The target was the Ig-like C2-type domain of human Roundabout homolog 3.

Target sequence: PRIVEQPPDLLVSRGEPATLPCRAEGRPRPNIEWYKNGARVATVREDPRAHRLLLPSGALFFPRIVHGRRARPDEGVYTCVARNYLGAAASRNASLE

Starting minibinder: MTLEEAKKELFEVAGENLEQAEELIDVIKRENEEGDEPLTEKEAIEIIMEFVRFIEKFQAESQ

Nothing was measured in a lab; all structures and effects on binding are computed predictions.

## Design 1: Positions 23, 30 and 47

The binder's helix 2 took glutamate 23 to valine and arginine 30 to tyrosine, and helix 3 took isoleucine 47 to methionine. The predicted effect on binding was unfavorable. Neither this design nor the start could be placed reliably on the target, so contacts offered no explanation. The start remained the running best.

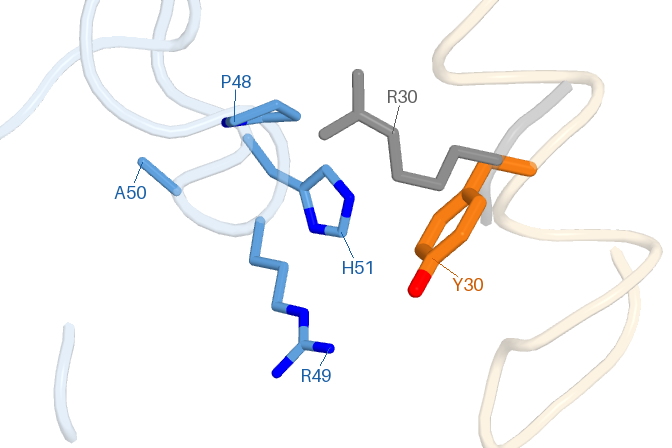
Arginine 30 to tyrosine, with the old side chain gray, the new one orange and target residues Pro48 through His51 blue. Dashes in these pictures mark polar contacts in a single prediction; the description keeps to bonds found in a majority of the models.

## Design 2: Positions 24, 50 and 54

With leucine 24 to isoleucine in helix 2, plus glutamate 50 to valine and phenylalanine 54 to isoleucine in helix 3, the binder was expected to bind less readily. Its placement stayed uncertain, leaving the decline unexplained.

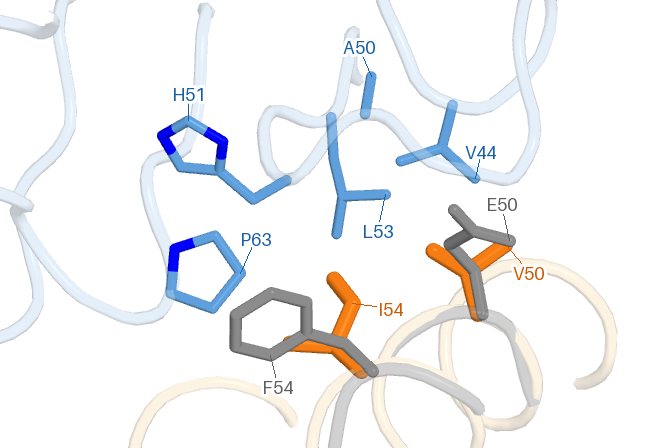
Phenylalanine 54 to isoleucine and glutamate 50 to valine, with the old binder overlaid on the new pose and target Val44, His51, Leu53 and Pro63 shown.

## Design 3: Positions 58 and 61

Phenylalanine 58 to tyrosine and glutamate 61 to tyrosine, both in helix 3, gave predicted affinity similar to the running best. Tyr58 hydrogen-bonded to target Glu5 and leaned on target Arg23, while Tyr61 found no lasting partner. The start, which had no reliable contacts to compare, was retained.

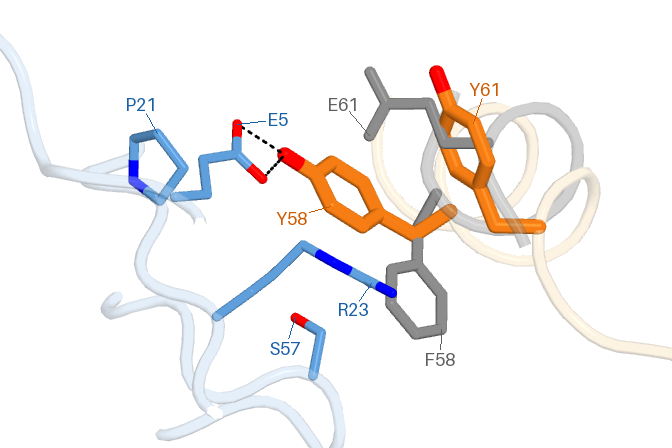
Phenylalanine 58 to tyrosine and glutamate 61 to tyrosine, with target Glu5, Pro21, Arg23 and Ser57.

## Design 4: Positions 39, 47 and 58

Leucine 39 to phenylalanine, in a loop, came with isoleucine 47 to serine and phenylalanine 58 to glutamate in helix 3. The computed effect on binding was strongly favorable, and this became the running best.

The binder now settled into a defined position. Phe39 rested against target Pro63 and Arg64. Ser47 also met Pro63, hydrogen-bonding to its backbone, and Glu58 hydrogen-bonded to target Ser57. A small polar serine plausibly suited that backbone better than a branched, greasy isoleucine, but no single mutation could claim the gain.

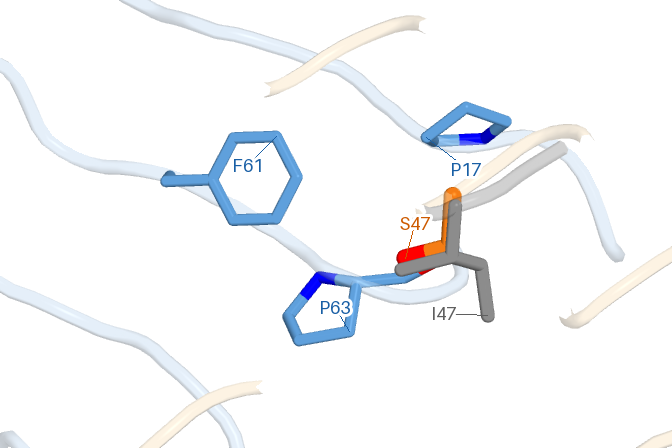
Isoleucine 47 to serine, with target Pro17, Phe61 and Pro63.

## Design 5: Positions 50 and 54

Given glutamate 50 to histidine and phenylalanine 54 to valine in helix 3, the binder was predicted to bind slightly more readily. Both were carried forward.

Like the glutamate, His50 touched target Pro17 and Phe61 and hydrogen-bonded to Thr19, but it also reached Ala18. A polar ring may suit this mixed surface. Val54 kept only target Thr19, giving up Pro21, Leu55 and Ala59. Elsewhere, binder Glu61 gained a salt bridge to target Arg23, while binder Glu23 lost one to target Arg45.

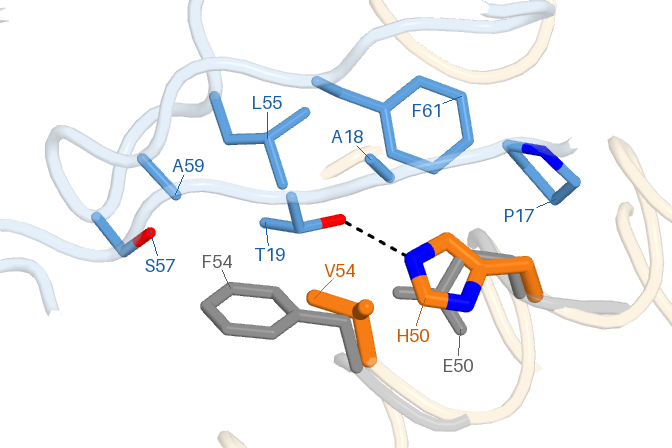
Glutamate 50 to histidine and phenylalanine 54 to valine, with target Pro17, Ala18, Thr19, Leu55 and Phe61.

## Design 6: Positions 17, 24 and 30

Asparagine 17 to isoleucine in a loop, with leucine 24 to valine and arginine 30 to glutamate in helix 2, put modelled affinity far below the running best.

Ile17 let go of target Pro56, and the shorter Val24 kept target Phe61 but lost Leu53 and Pro63. Arg30 had hydrogen-bonded to the backbone of target Pro48, Arg49 and Ala50. Glutamate, whose side chain cannot donate such bonds, only grazed that loop. Any of these losses could have contributed.

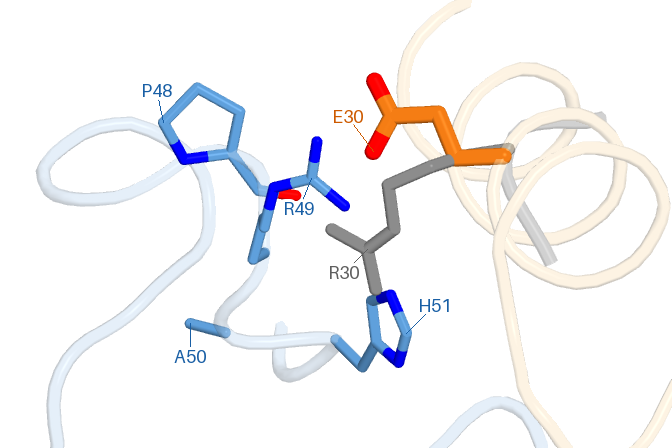
Arginine 30 to glutamate, with target Pro48 through His51.

## Design 7: Position 58

Glutamate 58 to asparagine, in helix 3, had an unfavorable predicted effect on binding. Both residues hydrogen-bonded to target Ser57, and the binder even gained contacts with target His51, so the contacts did not explain the result. Glutamate's length or charge may have mattered.

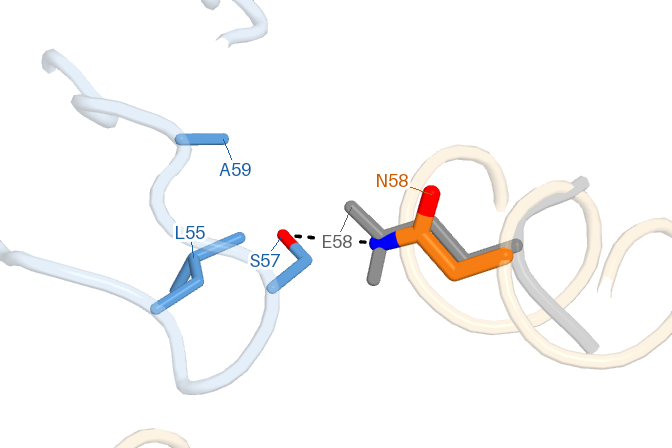
Glutamate 58 to asparagine, with target Leu55, Ser57 and Ala59.

## Design 8: Positions 46, 47 and 61

After glutamate 46 to tryptophan, serine 47 to tryptophan and glutamate 61 to aspartate, all in helix 3, the binder was expected to bind much less readily. It no longer had a dependable placement. Previously, Glu46 had only brushed target Pro17, Ser47 had sat against target Pro63, and Glu61 had paired with target Arg23. Crowding by tryptophan in the serine's place was one possible cause.

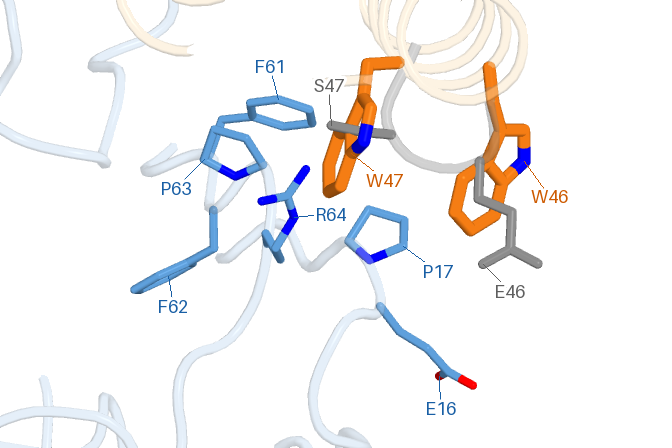
Serine 47 to tryptophan and glutamate 46 to tryptophan, with target Pro17, Phe61, Pro63 and Arg64.

## Design 9: Positions 20 and 30

Glutamine 20 to glutamate and arginine 30 to glutamine, in helix 2, lowered predicted affinity. Glu20 preserved the packing against target Leu55 and Pro56 and added a salt bridge to Arg45. Gln30, however, lost arginine's backbone hydrogen bonds, and salt bridges to target Arg14 and Arg23 disappeared. The losses apparently outweighed the gains.

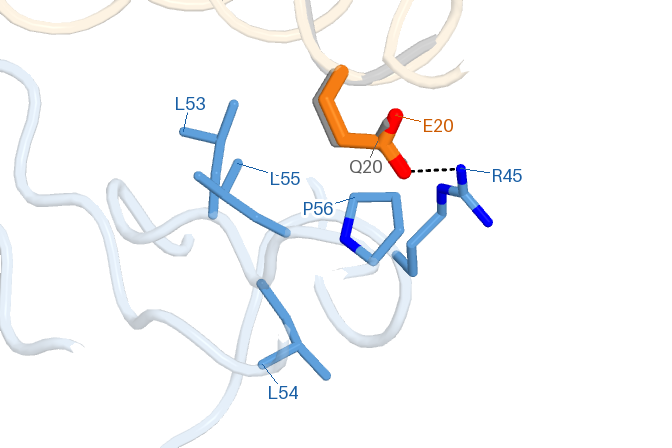
Glutamine 20 to glutamate, with target Arg45, Leu55 and Pro56.

## Design 10: Positions 34 and 43

For glutamate 34 to tryptophan in helix 2 and glutamate 43 to tyrosine in helix 3, the computed effect on binding was unfavorable. The glutamates had formed salt bridges with target Arg49 and Arg64, respectively. Trp34 instead lay against target His51, and Tyr43 against target Gly15 and Arg64. Aromatic packing seemed a poor trade for charge pairing on this arginine-rich surface.

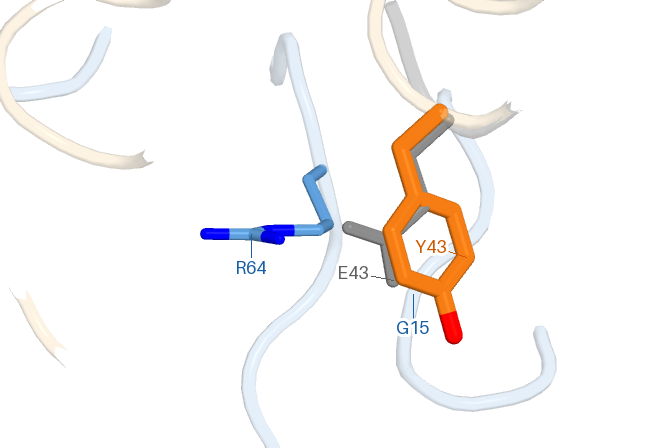
Glutamate 43 to tyrosine, with target Gly15 and Arg64.

## Design 11: Positions 30 and 38

Carrying arginine 30 to glutamate in helix 2 and proline 38 to tyrosine in the following loop, the binder was predicted to bind less readily. Tyr38 maintained proline's backbone hydrogen bond to target Arg64. Glu30 again lost the bonds to target Pro48 through Ala50, making it the likelier cause.

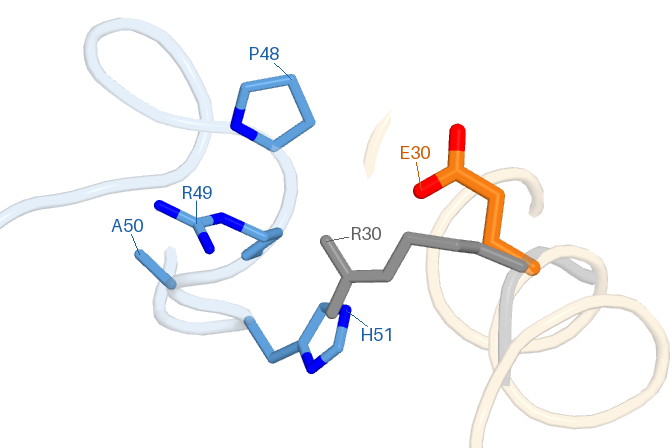
Arginine 30 to glutamate, with target Pro48, Arg49, Ala50 and His51.

## Design 12: Position 30

Arginine 30 to glutamine, alone this time, gave lower modelled affinity than the running best. Gln30 scarcely reached target Pro48 and Arg49, and binder Glu37 lost its salt bridge to target Arg14. This suggested that arginine's long reach and backbone hydrogen bonds were worth having, even beside the like charge of target Arg49.

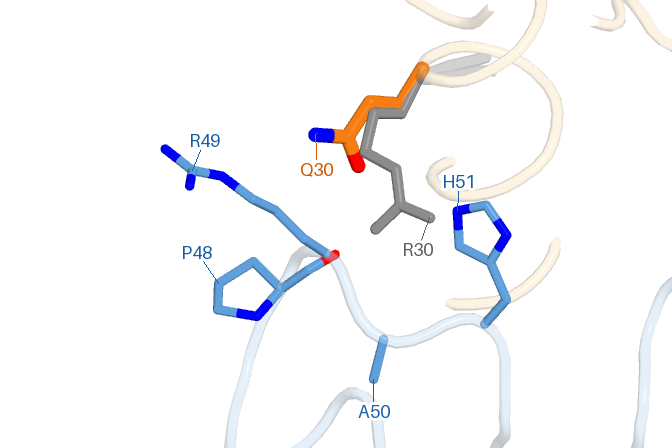
Arginine 30 to glutamine, with target Pro48 through His51.

## Design 13: Positions 50 and 51

Histidine 50 to tyrosine and phenylalanine 51 to lysine, in helix 3, had a strongly unfavorable predicted effect on binding. The binder could no longer be positioned with confidence. Phe51 had covered target Leu55 and Phe61, a hydrophobic patch where burying lysine's charge would probably be costly. The larger Tyr50 may also have disrupted histidine's fit at target Thr19.

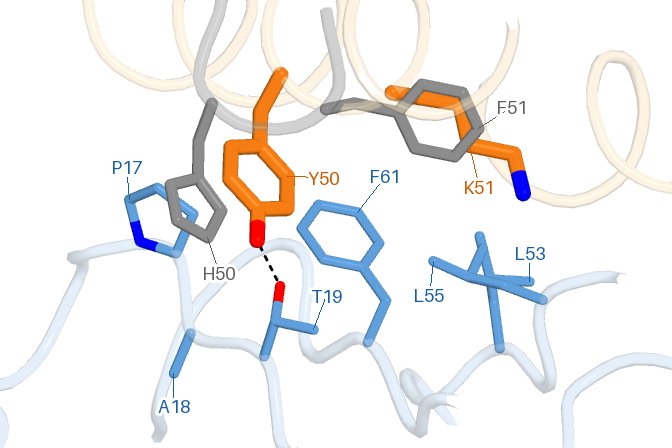
Histidine 50 to tyrosine and phenylalanine 51 to lysine, with target Pro17, Thr19, Leu55 and Phe61.

## Design 14: Positions 30, 36 and 38

With arginine 30 to serine in helix 2, plus aspartate 36 to glutamine and proline 38 to tyrosine in the loop, the binder was expected to bind less readily. Ser30 hydrogen-bonded to target His51 but seemed too short to replace arginine's backbone bonds. Gln36 lost a marginal contact with target Arg69, while Tyr38 kept the backbone bond to target Arg64 and added packing against His51.

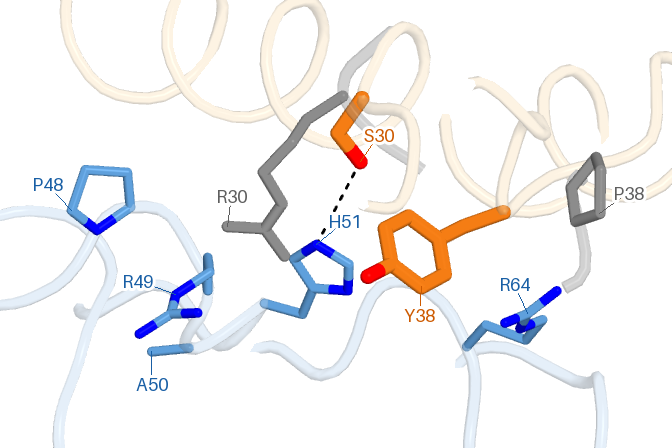
Arginine 30 to serine and proline 38 to tyrosine, with target Pro48 through His51 and Arg64.

## Design 15: Position 37

The loop mutation glutamate 37 to aspartate left predicted affinity about level with the running best and was not kept. The shorter acid held its backbone hydrogen bond to target Arg64, switched its salt bridge from target Arg14 to Arg64, and added a hydrogen bond to His67. The exchange appeared roughly even.

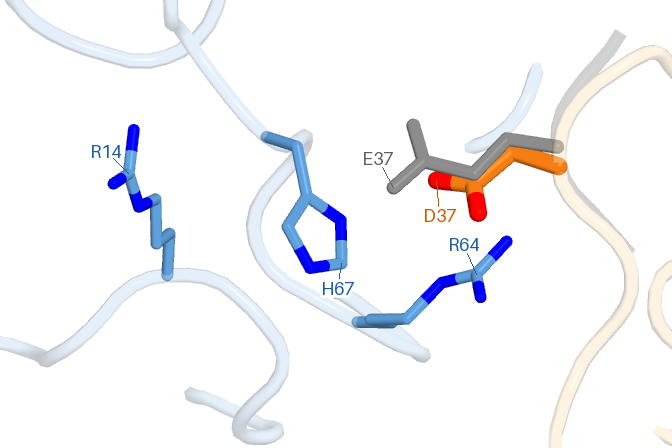
Glutamate 37 to aspartate, with target Arg14, Arg64 and His67.

## Design 16: Position 51

Phenylalanine 51 to leucine, in helix 3, had a slightly favorable computed effect on binding and was kept. Leucine met the same target residues, Leu55 and Phe61, so the contacts alone did not explain the gain. The smaller hydrophobic side chain may have fitted a little more comfortably.

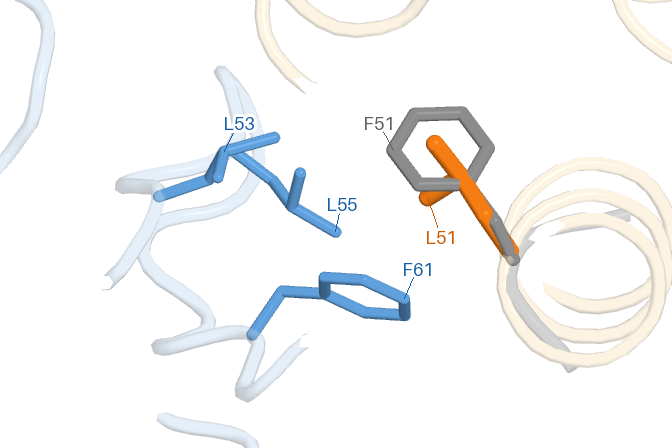
Phenylalanine 51 to leucine, with target Leu53, Leu55 and Phe61.

## What the predictions favored

Design 16 was the best overall, combining its mutation with those of designs 4 and 5. Its predicted binding was far better than the start's, though confidence in the interface was only moderate.

Final sequence: MTLEEAKKELFEVAGENLEQAEELIDVIKRENEEGDEPFTEKEAIESIMHLVRVIEKEQAESQ

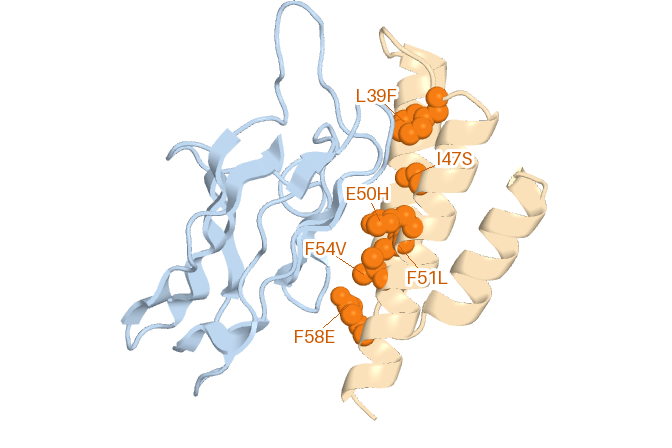
The final complex, with the target pale blue, the binder pale orange and side chains that differ from the start as orange spheres.

The predictions favored hydrophobic side chains over target Leu55, Phe61 and Pro63, supplied by binder Leu24, Phe39 and Leu51. Beside these, the best design placed a small Ser47 at the backbone of target Pro63, and a polar His50 and compact Val54 at target Thr19. Apart from Leu51, these choices were tested only in combination.

Single mutations supported a long hydrogen-bond donor, binder Arg30, for the backbone of target Pro48 through Ala50, and glutamate over asparagine at binder position 58. Acids at binder positions 37 and 43 complemented target Arg14 and Arg64, with either acid serving at 37.

Every design that replaced Arg30 was predicted to bind less well. On the less direct evidence of combined mutations, the predictions also argued against bulk at binder position 47, charge at 51, and aromatics in place of the acids at 34 and 43.